Scientist: The target is a thiol oxidase from a viral metagenome: MNSRSTYYKTVKAIYTFDKHEPVPDIHVPDTTPIPTEPTEPTEQEPEPVEEKYTTVIKEKYDNTNPSVWGPPFWFTLHNGALNYPSLANPLYIERMKNFILGIPVMIPCHTCKDHAISFIEYHKDQLDYICASRDKLFKFFVDFHNQVNVRYNKPEMSYNDAYKLYDK

The starting minibinder is: DTIEEIIELMVLAIQIQRFLRDNPGASEKDREELKKIREQTMADLEQYEMGEWLPILRKMIAQ

In silico complex, binder last:
Amino acid sequence: MNSRSTYYKTVKAIYTFDKHEPVPDIHVPDTTPIPTEPTEPTEQEPEPVEEKYTTVIKEKYDNTNPSVWGPPFWFTLHNGALNYPSLANPLYIERMKNFILGIPVMIPCHTCKDHAISFIEYHKDQLDYICASRDKLFKFFVDFHNQVNVRYNKPEMSYNDAYKLYDK
Amino acid sequence: DTIEEIIELMVLAIQIQRFLRDNPGASEKDREELKKIREQTMADLEQYEMGEWLPILRKMIAQ
Repeated sequence: MNSRSTYYKTVKAIYTFDKHEPVPDIHVPDTTPIPTEPTEPTEQEPEPVEEKYTTVIKEKYDNTNPSVWGPPFWFTLHNGALNYPSLANPLYIERMKNFILGIPVMIPCHTCKDHAISFIEYHKDQLDYICASRDKLFKFFVDFHNQVNVRYNKPEMSYNDAYKLYDK
Repeated sequence: DTIEEIIELMVLAIQIQRFLRDNPGASEKDREELKKIREQTMADLEQYEMGEWLPILRKMIAQ
């Protein structure tokens, strides 16, 4: 029983070691996770969403501002992941992996794009596994979101809290 | 458990097939070993209720 599982794990290690591609020079995301605790929590009142979008969207260069495009971007990813199959078929795995690899192309902020590329490349060897289930995919996008939040001194969200926001 | 084992087996089969397609220069010994493991992996997956996923996986492997 477990001998076959051990066998498969051994082959996976050989596959990874022997794929003949150089490891990307991009290591972990630019820095280790923010070394301090999450920055200040917020008790701030949300601004009217409609007014905020109207103001920012008027300016050509402000549509590259993560405060404008970020909320709908994350909303789409998190809700999309919760509607992913609990066990994806092989075609879904390939398509979702290609989607994740393509995400940075759609990011309209140069620095944000570079960071997204680094984050995704760091997880490259796990993408098949990540894309095999709803739970793994959702957690991957939470991790992606948290990497951004930490960079902007925003608090990280636990998986449980993220589920509470988007599930149900 | 069962779902995680299915995921591990399915991902392993996909990764072997991808490796064999993308690395034609790999040694014949390694290629034959991987093909043997892939066939055993497919046999193991047949023991689970996979609905329509197994035919899809077989089609991908036949490429």

Colleague: Every structure and binding outcome here comes from a model, not a measurement.

Scientist: The first round gives the binder arginine in place of Gln15, tyrosine in place of Arg18 and tyrosine in place of Asn23. Gln15 hydrogen-bonds to the target's Asp128, Arg18 forms salt bridges with Glu94 and Asp128, and Asn23 has no steady partner. How does recognition change?

Colleague: Predicted recognition worsens, with no reliable placement of the binder. Losing Arg18's charge is a plausible cause, though the swaps come together.

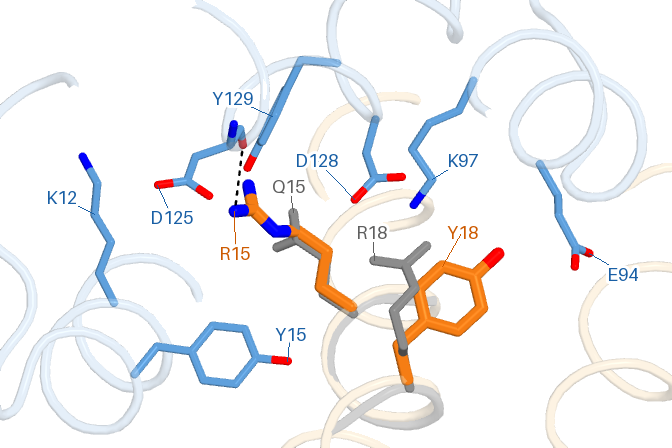
Arginine at 15 and tyrosine at 18 near the target's Glu94 and Asp128, with old side chains gray, new ones orange and target residues blue. Only one of the repeated predictions is pictured each time, with dashes for its possible hydrogen bonds; the text follows the consensus of the predictions, so the two can differ.

Scientist: What does arginine in place of Gln15 alone do to the strength of the complex?

Colleague: Nothing notable is predicted. The pose shifts, and arginine pairs with the target's Asp128, hydrogen-bonds to Asp125's backbone and rests against Tyr129. This points to the other swaps in round one.

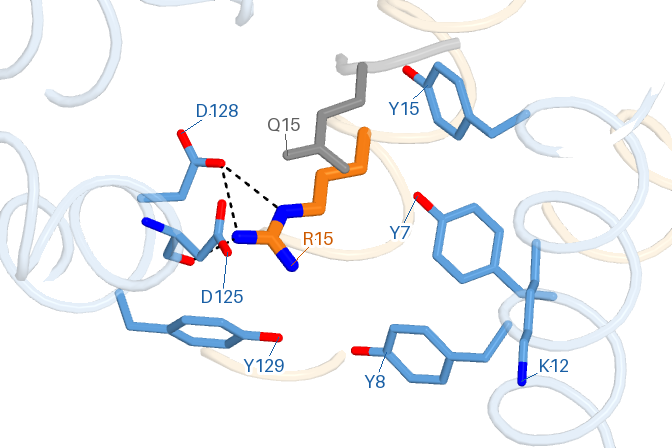
Arginine at 15 with the target's Asp125, Asp128 and Tyr129.

Scientist: With methionine in place of Arg18 and glycine in place of Ile56, which touches the target's Asn89 and Pro90, do we lose affinity?

Colleague: Yes, predicted affinity falls sharply, and the pose is uncertain. Methionine cannot form salt bridges, while glycine removes packing and may loosen the helix.

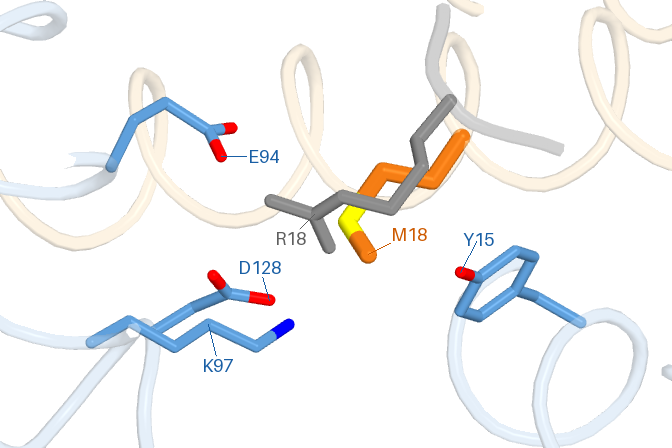
Methionine at 18, overlaid on the earlier pose, near the target's Glu94 and Asp128.

Scientist: How would the binder fare with arginine in place of Asp44, which has no steady partner?

Colleague: Likely on par with the current lead. The pose moves, but arginine finds no partner either.

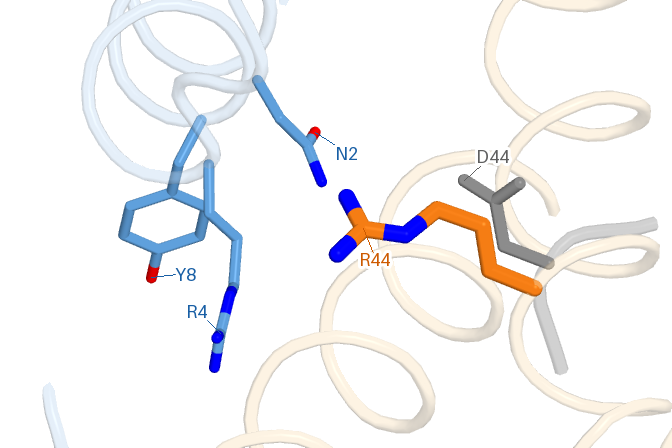
Arginine at 44 with the target's Asn2, Arg4 and Tyr8.

Scientist: What's the outcome of arginine in place of Gln15 again, with tryptophan in place of Phe19 and isoleucine in place of Leu34, both lacking steady target contacts?

Colleague: No meaningful predicted shift. Arginine repeats its earlier contacts, and the others stay unengaged.

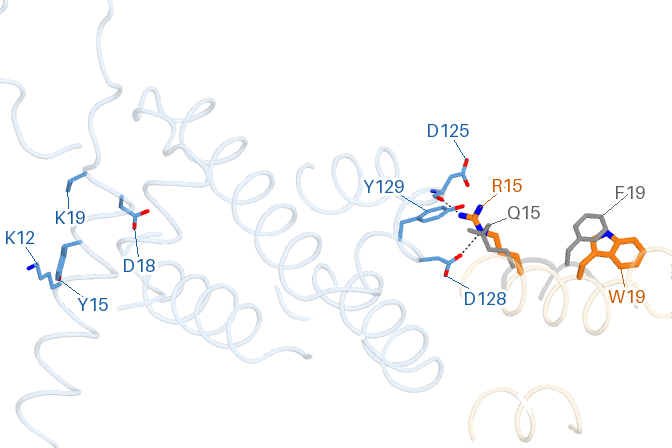
Arginine at 15 and tryptophan at 19 with the target's Tyr15 and Asp128.

Scientist: How does leucine in place of the binder's Ile14, which lies against the target's Pro90, alter recognition?

Colleague: Predicted recognition improves, making this the current lead. Leucine touches both Pro90 and Ile93, and the binder gains contacts on the target's helix around Val11. Branching farther from the backbone may suit this hydrophobic patch.

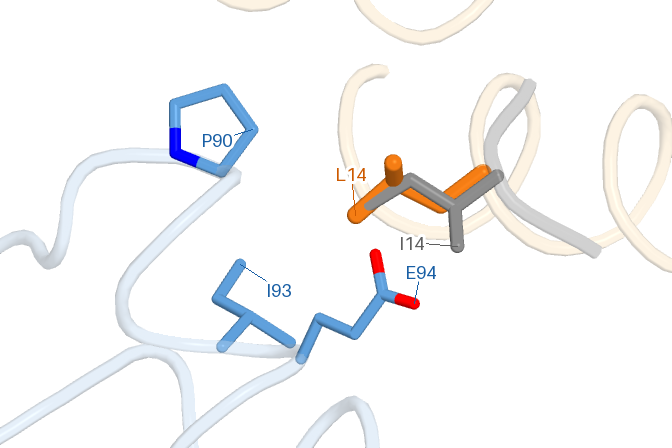
Leucine at 14 with the target's Pro90, Ile93 and Glu94.

Scientist: What does arginine in place of the unengaged Asp30 do to the complex?

Colleague: Little, in the model. It meets the target's Phe17 and pairs with Asp18, but an exposed salt bridge may barely repay the water it displaces.

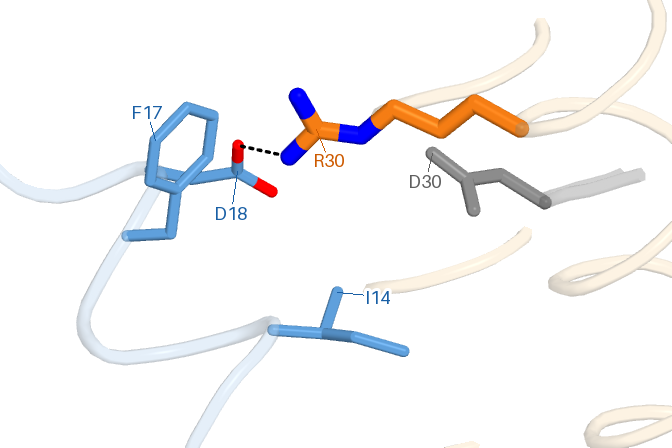
Arginine at 30 with the target's Phe17 and Asp18.

Scientist: Next come arginine in place of Met10 and phenylalanine in place of Trp53. Met10 touches the target's Pro90, while Trp53 covers Leu87 through Pro90 and hydrogen-bonds to that loop's backbone. Do we lose affinity?

Colleague: Yes, predicted affinity falls, with no dependable pose. A charge against nonpolar Pro90 could be costly, but neither swap is isolated.

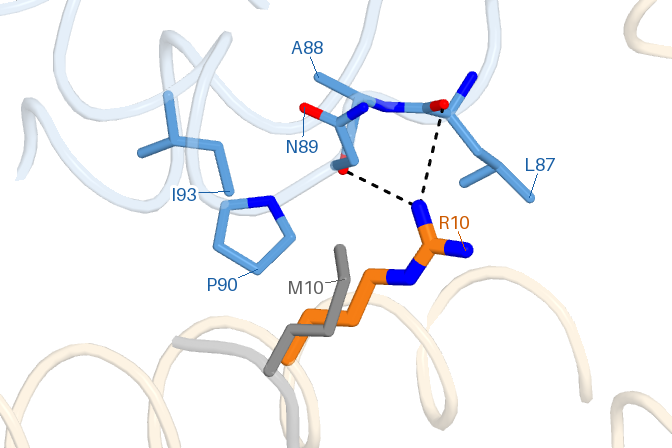
Arginine at 10 beside the target's Pro90 and Ile93.

Scientist: How would lysine in place of Arg18 fare? The arginine pairs with the target's Asp128, close to Lys97.

Colleague: Likely worse than the current lead. Lysine loses the salt bridge yet stays near the positive Lys97, and the binder's Gln15 loses its hydrogen bond. Arginine's reach and broad charged tip seem to matter.

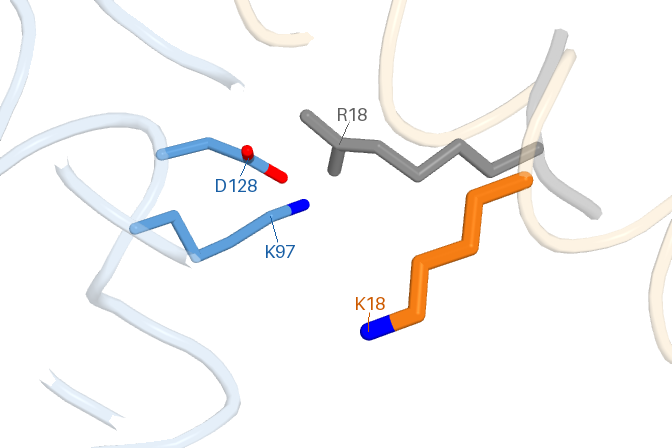
Lysine at 18 with the target's Lys97 and Asp128.

Scientist: What about leucine in place of Glu8, which grazes the target's Tyr8 and Tyr129, with methionine in place of Ile56, against Asn89 and Pro90?

Colleague: No meaningful predicted shift. Leucine meets Tyr129 and methionine extends to Leu91, but the binder's Gln15 releases Asp128, so gains and losses may cancel.

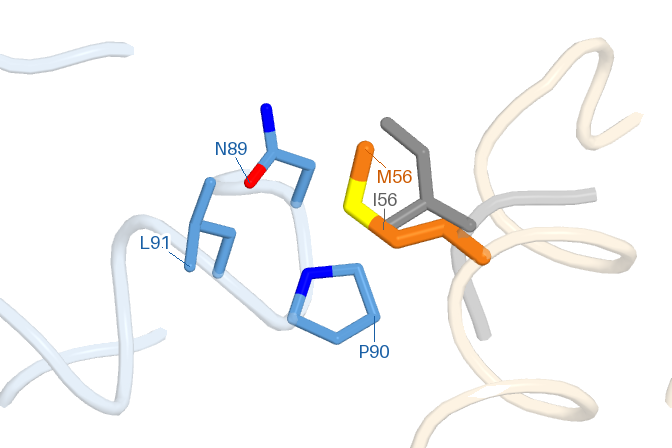
Methionine at 56 with the target's Asn89, Pro90 and Leu91.

Scientist: Now tryptophan in place of Ile3, which brushes the target's Leu87, and methionine in place of Ile7, against Leu87 and Ala132. How does recognition change?

Colleague: It worsens in the prediction. Tryptophan reaches Ser86, Leu87 and Ser133, and methionine adds Lys136. However, the binder's Glu4 loses its salt bridge to Lys136 and Ile6 leaves Leu87, suggesting crowding.

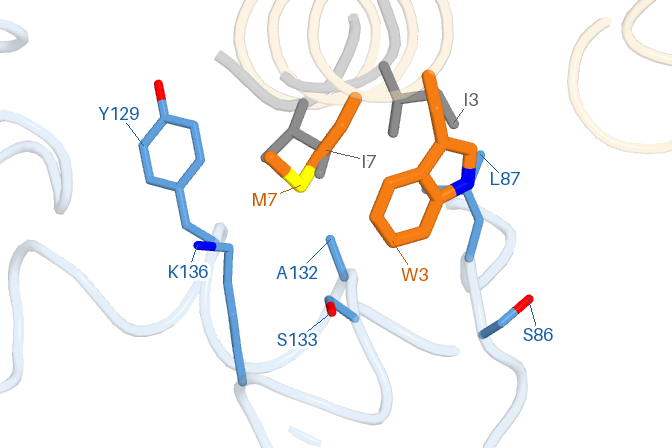
Tryptophan at 3 and methionine at 7 with the target's Leu87, Ala132 and Lys136.

Scientist: What does asparagine in place of the unengaged Asp30 do to the complex?

Colleague: Nothing notable is predicted, although it touches the target's Ile14 and hydrogen-bonds to Asp18. As with arginine, contacts here seem to add little.

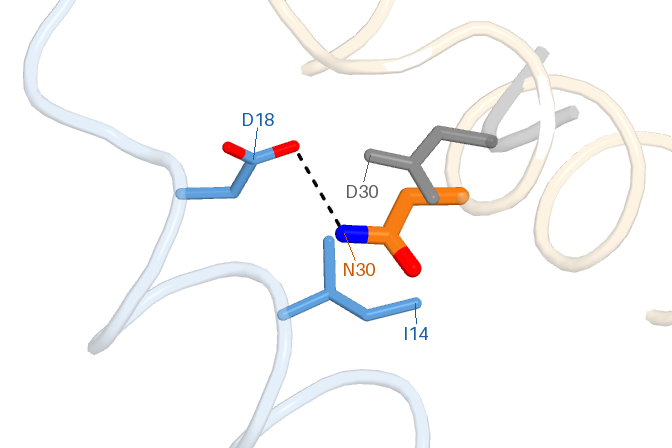
Asparagine at 30 with the target's Ile14 and Asp18.

Scientist: Take tyrosine in place of Met10, glutamate in place of Asp44 and phenylalanine in place of Trp53. The originals respectively touch the target's Pro90, skim Tyr7 and cover the Leu87 loop. Do we lose affinity?

Colleague: Yes, modelled affinity drops. The pose shifts, with tyrosine meeting Leu87 and Ala88's backbone and glutamate pairing with Arg4. Neither new ring touches Pro90, and the binder's Ile6 and Ile7 leave Leu87, which may explain the loss.

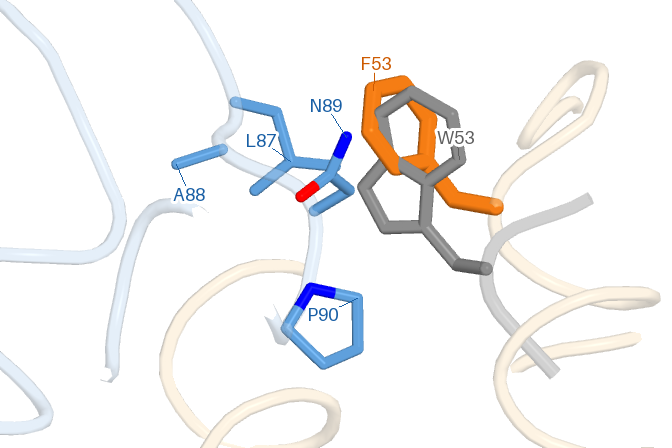
Phenylalanine at 53 beside the target's Leu87 through Pro90.

Scientist: How would we fare with alanine in place of Leu9, asparagine in place of Leu14 and glutamine in place of Arg21? Leu9 grazes the target's Arg4 and Tyr8, Leu14 touches Pro90 and Ile93, and Arg21 has no steady partner.

Colleague: Likely far worse than the current lead, with no trustworthy pose. Polar asparagine on that hydrophobic patch is the main suspect.

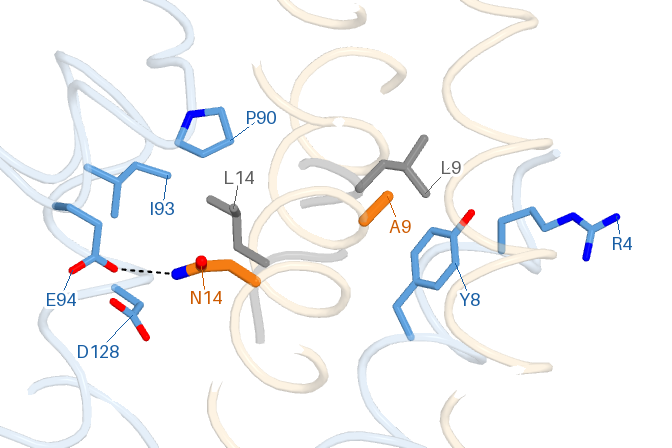
Asparagine at 14 and alanine at 9 with the target's Arg4, Tyr8, Pro90 and Ile93.

Scientist: What's the outcome of tryptophan in place of both the binder's Val11, against the target's Asp128 and Tyr129, and Leu57, against Pro90?

Colleague: A large predicted reduction, and the placement is uncertain. One or both rings may be too bulky to fit.

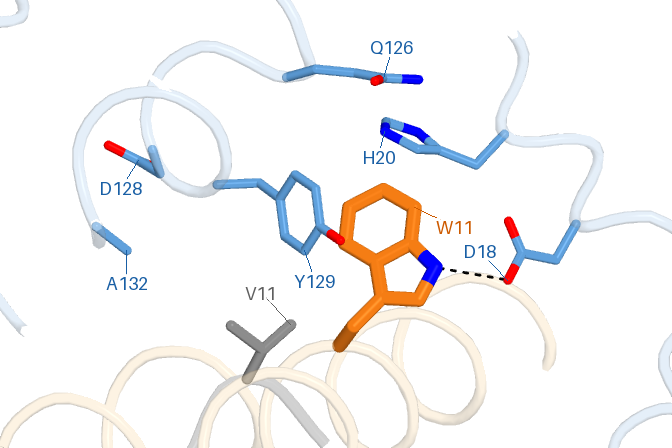
Tryptophan at 11 with the target's Asp128, Tyr129 and Ala132.

Scientist: Next are alanine in place of Leu12, glutamate in place of Gln40 and serine in place of Trp53. Leu12 touches the target's Tyr7, Tyr8 and Val11, Gln40 touches Tyr7, and Trp53 covers the Leu87 loop. How does recognition change?

Colleague: Predicted recognition improves, and this becomes the current lead. Alanine and glutamate have no steady partners, and serine keeps only Asn89, but the binder's Met10 gains Ile93 and Leu14 gains Glu94. Less bulk may let their helix settle, though no single swap can take the credit.

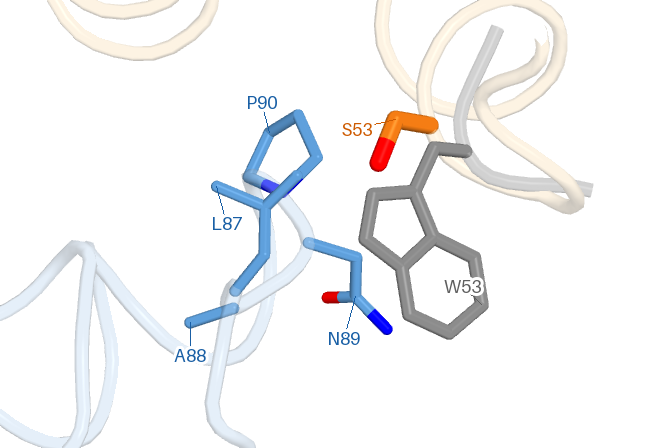
Serine at 53 beside the target's Asn89 and Pro90.

Scientist: What do leucine in place of Met10, lysine in place of Gln15 and asparagine in place of Gln17 do? Met10 touches the target's Pro90 and Ile93, Gln15 bonds to Asp128, and Gln17 is unengaged.

Colleague: They weaken the modelled complex. Leucine keeps methionine's partners, asparagine finds none, and lysine trades Asp128 for Asp125's backbone. The binder's Leu14 also leaves Glu94 and Leu57 leaves Pro90, suggesting a looser fit.

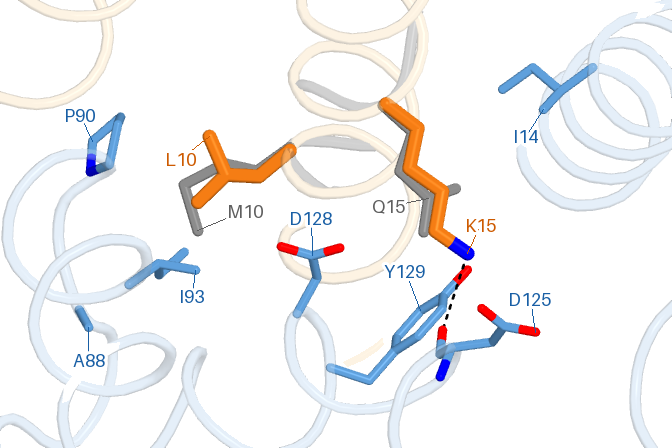
Leucine at 10 and lysine at 15 with the target's Pro90, Ile93, Asp125 and Asp128, the old binder overlaid on the new pose.

Scientist: With glutamate in place of Ile3 and glutamine in place of Met50, neither of which steadily touches the target, do we lose affinity?

Colleague: No, we gain predicted affinity, and both swaps are kept. Glutamate only skims the target's Ser86 and Leu87, and glutamine stays unengaged, so their own contacts don't explain it. The pose shifts, bringing the binder's Met10 against Ala88 and Asn89, and Leu14 against Pro90.

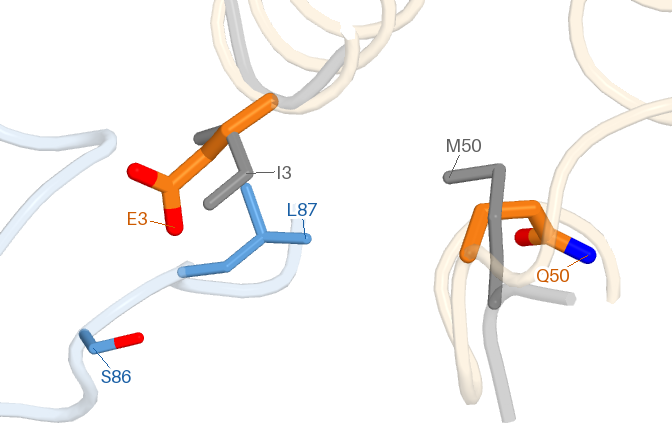
Glutamate at 3 and glutamine at 50, with the target's Ser86 and Leu87 and the old binder overlaid on the new pose.

Scientist: Which design comes out best overall?

Colleague: That last one, predicted to be far better than the start, with a confidently modelled interface. It carries Glu3, Ala12, Leu14, Glu40, Gln50 and Ser53: DTEEEIIELMVAALQIQRFLRDNPGASEKDREELKKIREETMADLEQYEQGESLPILRKMIAQ

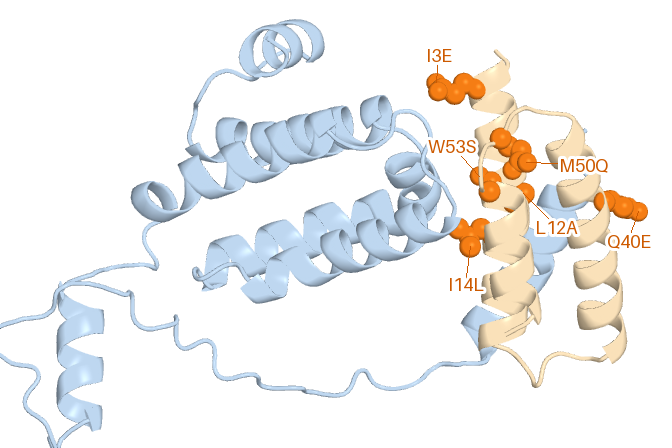
The final complex, with the target pale blue, the binder pale orange and changed side chains as orange spheres.

Scientist: So what does this target want from a binder?

Colleague: The predictions favor moderately sized hydrophobic side chains around the target's Pro90 and Ile93, supplied by the binder's Met10, Leu14, Ile56, Leu57 and Met60. Leucine at 14 is the only gain isolated to one swap. The binder's Ile6 and Ile7 cover Leu87, and its compact Val11 fits against Asp128 and Tyr129.

For polar contacts, they favor the binder's Arg18 bridging Glu94 and Asp128, Glu4 pairing with Lys136, and glutamine or arginine at 15 engaging Asp128. The binder's Phe19 and second helix also lie along the target's helix from Arg4 to Tyr15, although swaps at 19, 30, 34 and 44 bring no predicted gain. A small serine can serve at 53.

The predictions discourage replacing Arg18, even with lysine. Less certainly, since those swaps come in groups, they argue against charged or polar groups at 10 and 14, glycine at 56, and tryptophan at 3, 11 or 57.